# Mutating a minibinder against a nucleotidyltransferase domain

A phenylalanine juts from a helix of the target, a polymerase beta nucleotidyltransferase domain-containing protein. Helices 1 and 3 of a 65-residue minibinder met around its ring in the starting design. Every structure and binding effect here was computed, not measured.

Target sequence: MTKQLQAEIKTIVDQLVTHYKPEKIILFGSGARGEATDESDLDILVVKKTDDNYHDRVREVSHFLSSQRPLDIVVLTPDELTKAVDEKRLFIRQIFKYGTTLYEASAQ

Starting binder: SDEILEDFILFLKDFYKEKSAKKMSEELKKRFKKVKEENPDFSEDQLMKALIRLFNAVIIEVANQ

Computed backbone of the complex, before any changes:
Amino acid sequence: MTKQLQAEIKTIVDQLVTHYKPEKIILFGSGARGEATDESDLDILVVKKTDDNYHDRVREVSHFLSSQRPLDIVVLTPDELTKAVDEKRLFIRQIFKYGTTLYEASAQ
Amino acid sequence: SDEILEDFILFLKDFYKEKSAKKMSEELKKRFKKVKEENPDFSEDQLMKALIRLFNAVIIEVANQ
Repeated sequence: MTKQLQAEIKTIVDQLVTHYKPEKIILFGSGARGEATDESDLDILVVKKTDDNYHDRVREVSHFLSSQRPLDIVVLTPDELTKAVDEKRLFIRQIFKYGTTLYEASAQ
Repeated sequence: SDEILEDFILFLKDFYKEKSAKKMSEELKKRFKKVKEENPDFSEDQLMKALIRLFNAVIIEVANQ
């Protein structure tokens, strides 16, 4: 992973932690596998407890992220993630097979 | 890739009422099929990235109606 890519990821994490206050942020896809280049998109799962409809979550996150590279963002609640794990959904299994936790809030 | 599409359709059913989830699912399937037809050499990773973007776009477009 290049120094530029590492710095971009840190900026994204800092923006999310500061403005959205998620429980967890997970990098997945080529970035997590160490296959990302300076031209690659970043795939990020944000875990945030919220009553917001899914589209409002995406709108909110999109307004404060200032990434120059395209971001592929999924926002799930802890309960939605637990359900997807319990149901053995392929998308979630793919994320955790190679995913890297970038941030996790203190346990409650 | 078609298995991951089905997972996103399940997410729509989790997130939205039946009528909205059906409308979003139909649009997502249509757009994803077109992406695959136009990009036969996309890797599984490229298809996943495209699907995430289509998912978010379709949801926002339907929610604005």

Each round mutated the best design so far and was judged against it. Only improvements were carried forward.

## Round 1: Asparagine in place of Asp7

The binder with asparagine in place of Asp7 was predicted to bind less avidly. This helix 1 position kept its hydrogen bonds to the backbone of target Leu90 and Phe91, so the likely cost was losing negative charge beside target Arg89.

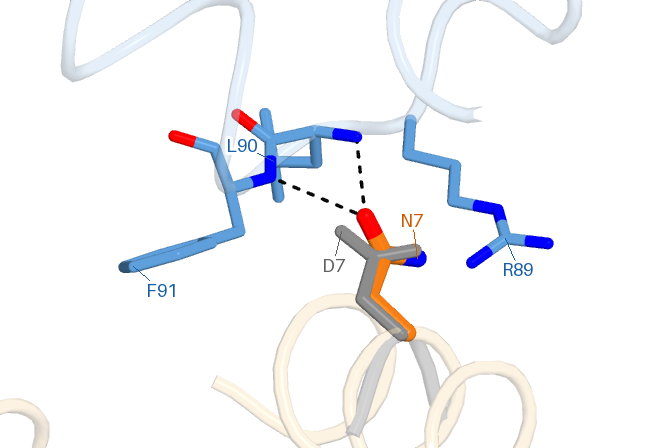
Asparagine (orange) in place of Asp7 (gray), with target Arg89, Leu90 and Phe91 (blue). Here and below, any dashes link polar atoms that lie close in one sampled model; the description keeps to bonds found in a majority of the models.

## Round 2: Valine in place of Ile60

Here valine in place of Ile60, on helix 3, raised predicted binding and was kept. Isoleucine had grazed target His55, Val58 and Arg59, while valine made no lasting contact, leaving the gain unexplained.

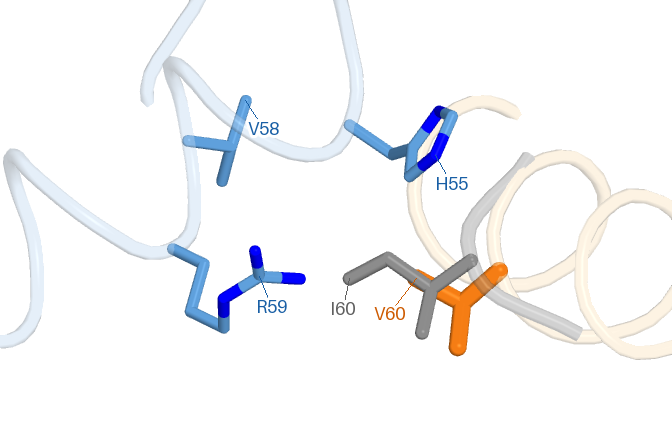
Valine in place of Ile60, with target His55, Val58 and Arg59.

## Round 3: Methionine, glutamine and isoleucine at 15, 48 and 60

Modelled binding improved with methionine in place of Phe15, glutamine in place of Met48 and isoleucine back in place of Val60. All three were kept. On helix 1, Met15 held target Tyr54 and Glu80 but released Leu76. On helix 3, Gln48 held target Phe91 but released Phe28, and binder Asn56 added packing against target Tyr54. No single mutation can take the credit.

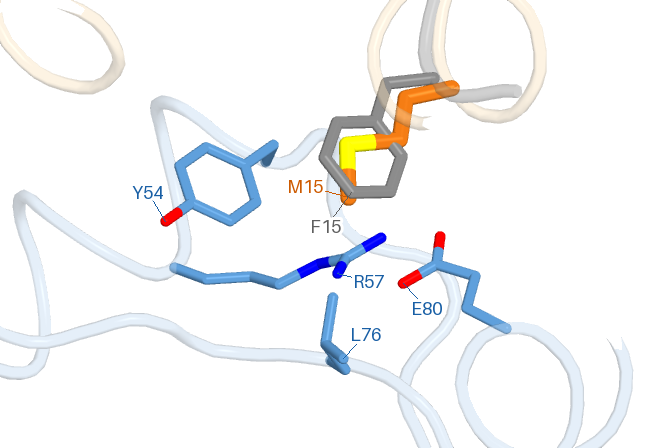
Methionine in place of Phe15, with target Tyr54, Leu76 and Glu80.

## Round 4: Threonine in place of Tyr16

Against the best design so far, threonine in place of Tyr16 sharply lowered computed affinity. From its loop, the tyrosine had rested against target Tyr54 and His55 and hydrogen-bonded to both. Threonine, probably too short, made no stable contact.

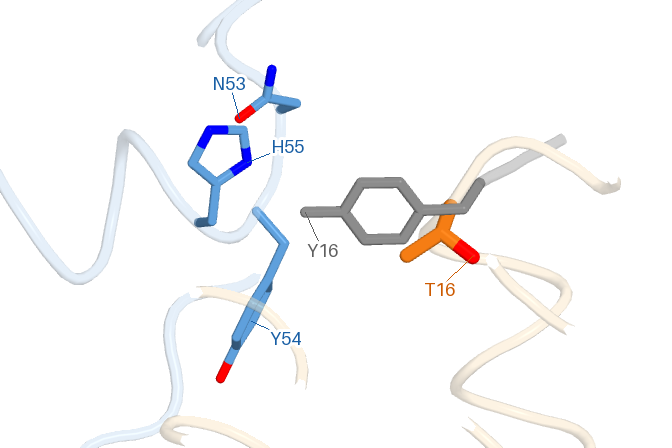
Threonine in place of Tyr16, with target Asn53, Tyr54 and His55.

## Round 5: Tryptophan, serine and alanine at 7, 49 and 52

Once the binder had tryptophan in place of Asp7, serine in place of Lys49 and alanine in place of Ile52, expected affinity was far lower. Position 7 lost its hydrogen bonds to the target backbone, position 49 its salt bridge to target Asp43, and position 52 most of its packing. Any of these could have mattered.

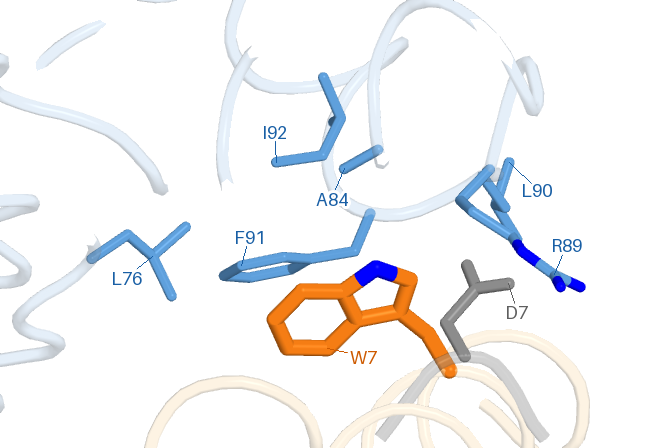
Tryptophan in place of Asp7, with target Leu76, Arg89 and Phe91.

## Round 6: Threonine in place of Ile59

The binder with threonine in place of Ile59 was predicted to bind more avidly and became the best design so far. This helix 3 position stayed against target Tyr54 but left His55, while binder Ile60 settled onto target His55 and Arg59. The smaller side chain may have let its neighbor approach.

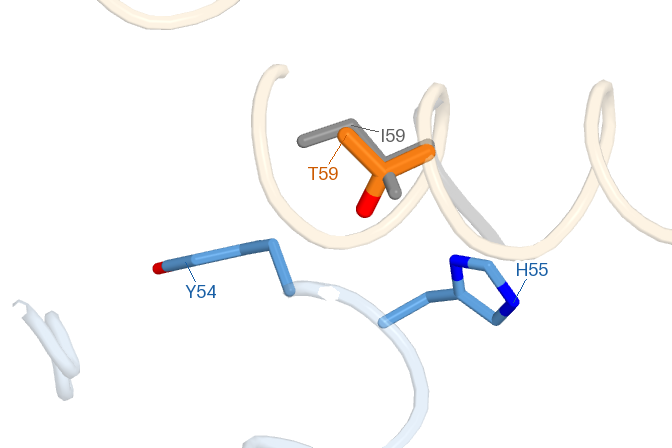
Threonine in place of Ile59, with target Tyr54 and His55.

## Round 7: Asparagine in place of Phe55

Asparagine in place of Phe55 greatly lowered predicted binding. The helix 3 ring had leaned on target Tyr54, and without it the binder could not be reliably placed. A small polar amide was probably a poor substitute for aromatic packing.

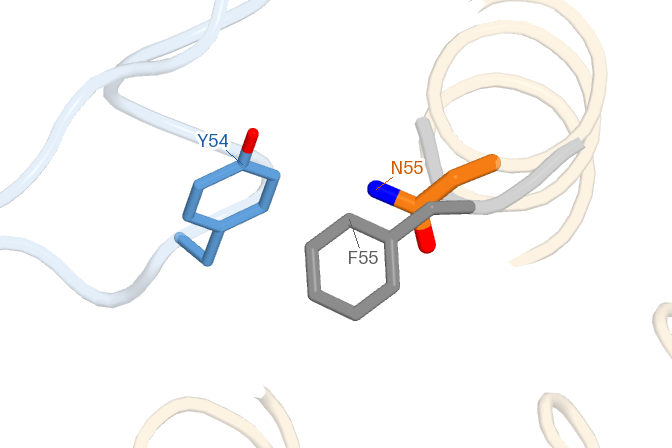
Asparagine in place of Phe55, with target Tyr54.

## Round 8: Serine in place of Thr59

Modelled binding was badly impaired with serine in place of Thr59. Lacking threonine's methyl group, serine only brushed target Tyr54. With isoleucine also trailing threonine, the position seemed to suit a small but branched side chain.

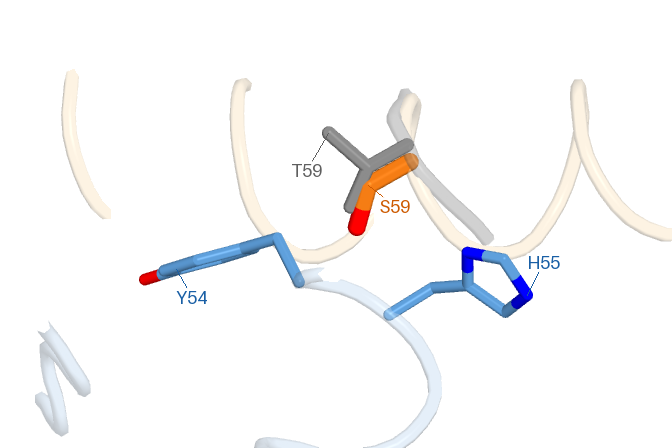
Serine in place of Thr59, with target Tyr54 and His55.

## Round 9: Alanine, leucine and tyrosine at 16, 52 and 55

Relative to the best design so far, alanine in place of Tyr16, leucine in place of Ile52 and tyrosine in place of Phe55 cut computed affinity steeply. The original residues had covered both the target's Tyr54 region and its Phe28 patch. No dependable complex emerged, so the damage could not be traced.

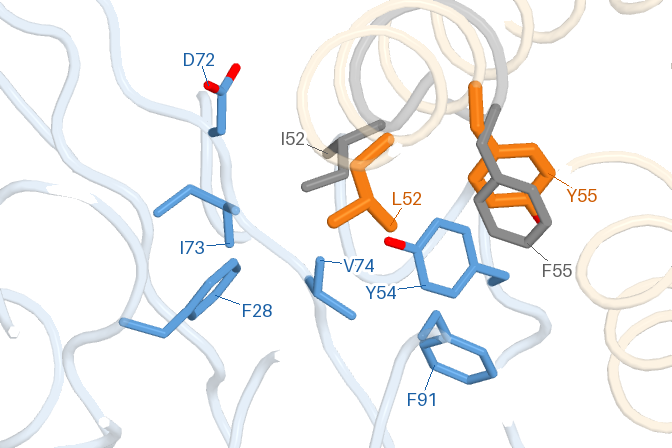
Leucine in place of Ile52 and tyrosine in place of Phe55, with target Phe28, Tyr54 and Val74.

## Round 10: Methionine, tyrosine and glycine at 4, 8 and 15

Once helix 1 carried methionine in place of Ile4, tyrosine in place of Phe8 and glycine in place of Met15, expected affinity was lower. The first two kept their partners, but glycine lost target Tyr54 and Glu80. Binder Phe11 shifted toward that pair and away from target Phe91, perhaps filling the gap.

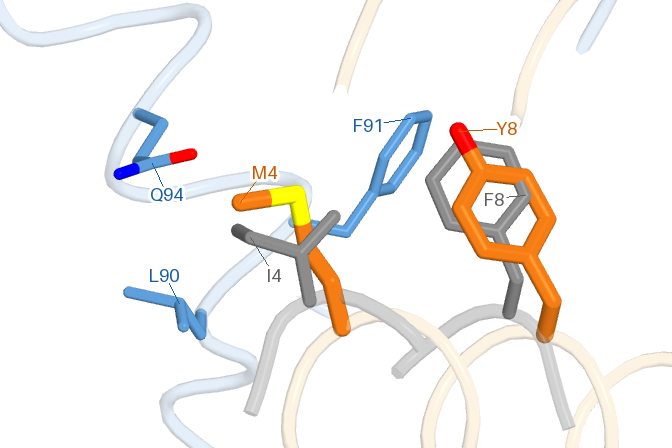
Methionine in place of Ile4 and tyrosine in place of Phe8, with target Leu90 and Phe91.

## Round 11: Phenylalanine in place of Ile4

The binder with phenylalanine in place of Ile4 was predicted to bind far less avidly. The ring kept target Leu90 and Phe91 and reached Gln94, but binder Glu3, Phe11 and Asp14 all lost interactions. Its bulk may have displaced helix 1.

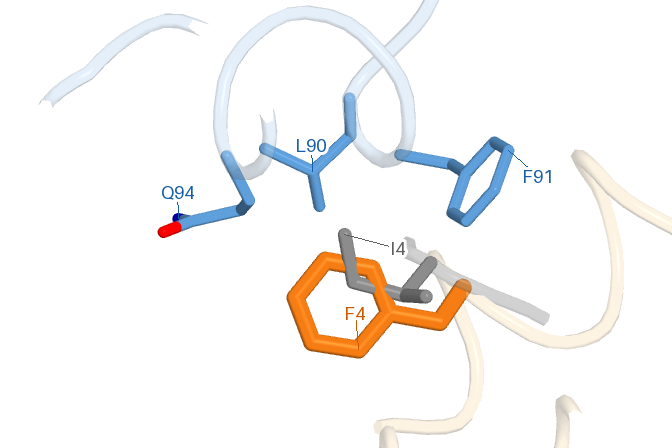
Phenylalanine in place of Ile4, with target Leu90, Phe91 and Gln94.

## Round 12: Leucine in place of Ile52

On its own, leucine in place of Ile52 greatly lowered predicted binding. Isoleucine had nestled among target Phe28, Asp72, Val74 and Phe91, whereas leucine held only Phe28 and Val74. The two are isomers, which points to shape as the cause.

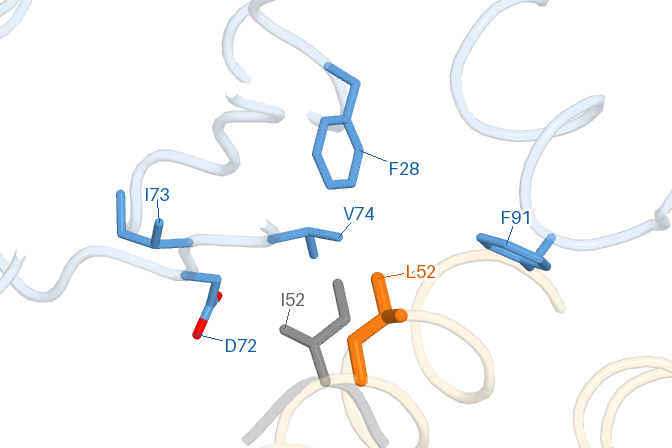
Leucine in place of Ile52, with target Phe28, Asp72, Val74 and Phe91.

## Round 13: Glutamate in place of Lys49

Modelled binding was severely impaired with glutamate in place of Lys49. The helix 3 lysine had formed salt bridges with target Asp43 and Asp72. Glutamate, presumably repelled, paired with target Arg33 instead, which apparently did not compensate.

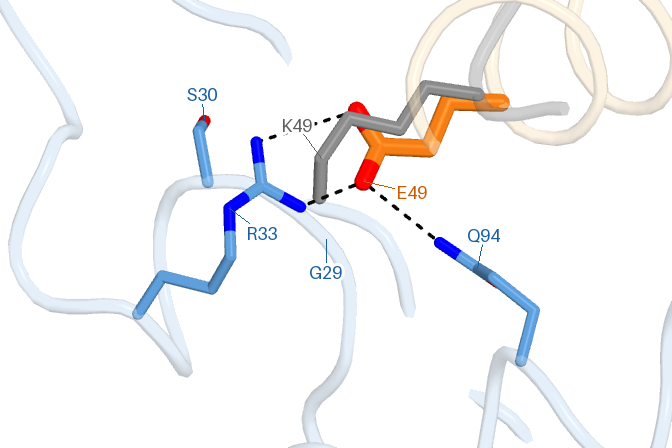
Glutamate in place of Lys49, with the old binder overlaid on the new pose and target Gly29 and Arg33 shown.

## Round 14: Glutamate in place of Arg53

Compared with the best design so far, glutamate in place of Arg53 sharply reduced computed affinity. Arginine had formed salt bridges from helix 3 to target Asp41 and Asp72. The variant found no convincing placement, plausibly because acid now faced acid.

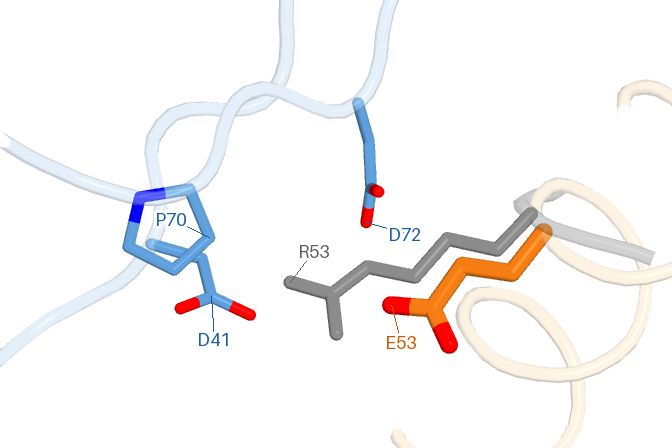
Glutamate in place of Arg53, with target Asp41 and Asp72.

## Round 15: Phenylalanine in place of Asp14

With phenylalanine in place of Asp14 on helix 1, expected affinity was lower. Salt bridges to target Lys83 and Arg89 gave way to packing against Lys83 and Glu87, probably a poor trade on such a charged surface.

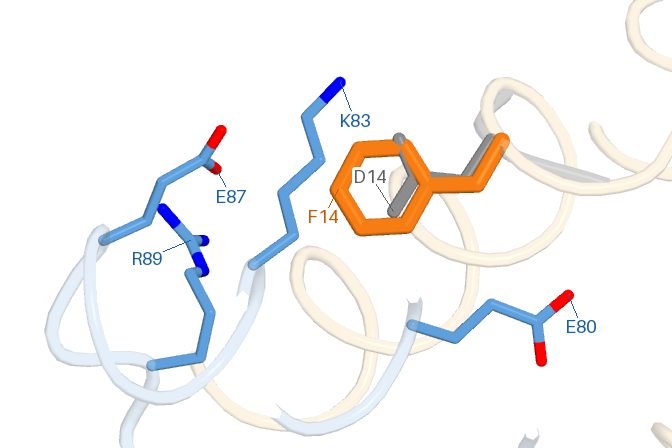
Phenylalanine in place of Asp14, with target Lys83, Glu87 and Arg89.

## Round 16: Threonine, isoleucine and leucine at 8, 11 and 63

The binder with threonine in place of Phe8, isoleucine in place of Phe11 and leucine in place of Ala63 was predicted to bind far less avidly. Position 8 lost target Phe91, and position 11, once lodged among target Leu76, Ala84, Phe91 and Ile92, only skimmed Phe91. Position 63, on helix 3, kept target His55. The missing rings were the likeliest cause, though neither was tested alone.

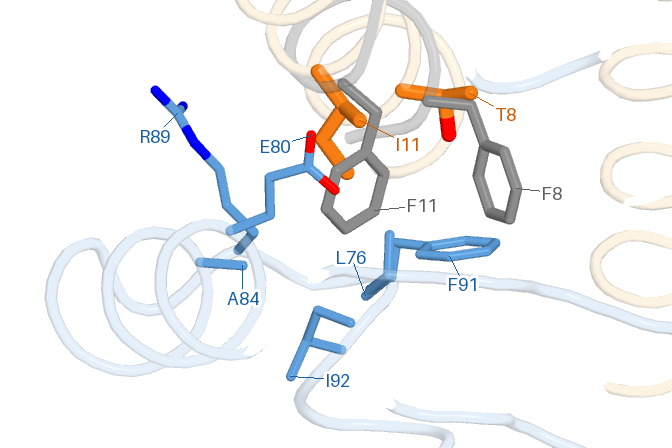
Isoleucine in place of Phe11 and threonine in place of Phe8, with target Leu76, Ala84, Phe91 and Ile92.

## Round 17: Threonine in place of Ile52

Here threonine in place of Ile52 lowered predicted binding. It kept target Asp72 but lost the hydrophobic Phe28, Val74 and Phe91. Threonine branches where isoleucine does, which may be why it cost less than leucine.

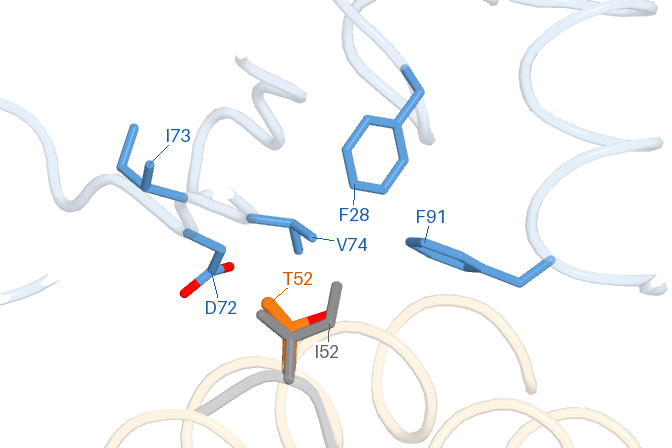
Threonine in place of Ile52, with target Phe28, Asp72, Val74 and Phe91.

## Round 18: Phenylalanine in place of Gln48

Modelled binding was heavily impaired with phenylalanine in place of Gln48. The ring kept target Phe91 and added Phe28, Gln94 and Ile95, but binder Glu3 and Leu10 lost their contacts. Crowding here may have unsettled helix 1.

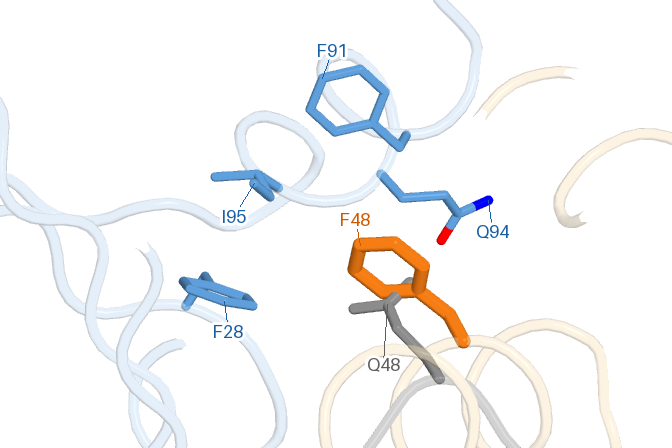
Phenylalanine in place of Gln48, with target Phe28, Phe91, Gln94 and Ile95.

## The final design: Met15, Gln48 and Thr59

The overall best came from round 6, with methionine in place of Phe15, glutamine in place of Met48 and threonine in place of Ile59. It was predicted to bind far better than the start, through a confidently modelled interface.

Final binder: SDEILEDFILFLKDMYKEKSAKKMSEELKKRFKKVKEENPDFSEDQLQKALIRLFNAVTIEVANQ

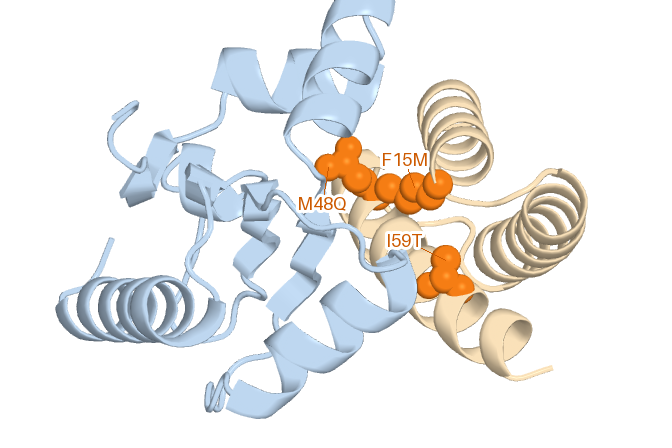
The final complex, with the target pale blue, the binder pale orange and side chains that differ from the start as orange spheres.

## What this target wants

Around target Phe91, the predictions favor the binder's hydrophobic Ile4, Phe8 and Phe11, with acidic Asp7 and Asp14 facing the target's basic Arg89 and Lys83. Around target Tyr54 and His55, they favor aromatic binder residues at 16 and 55 and a compact threonine at 59. The target's Asp41, Asp43 and Asp72 call for positive charges at binder positions 49 and 53, while its Phe28 and Val74 suited isoleucine at 52 best among the residues tried.

The predictions argue against reversing those positive charges, removing those rings, or putting phenylalanine at 4 or 48, where extra local contact came with losses elsewhere.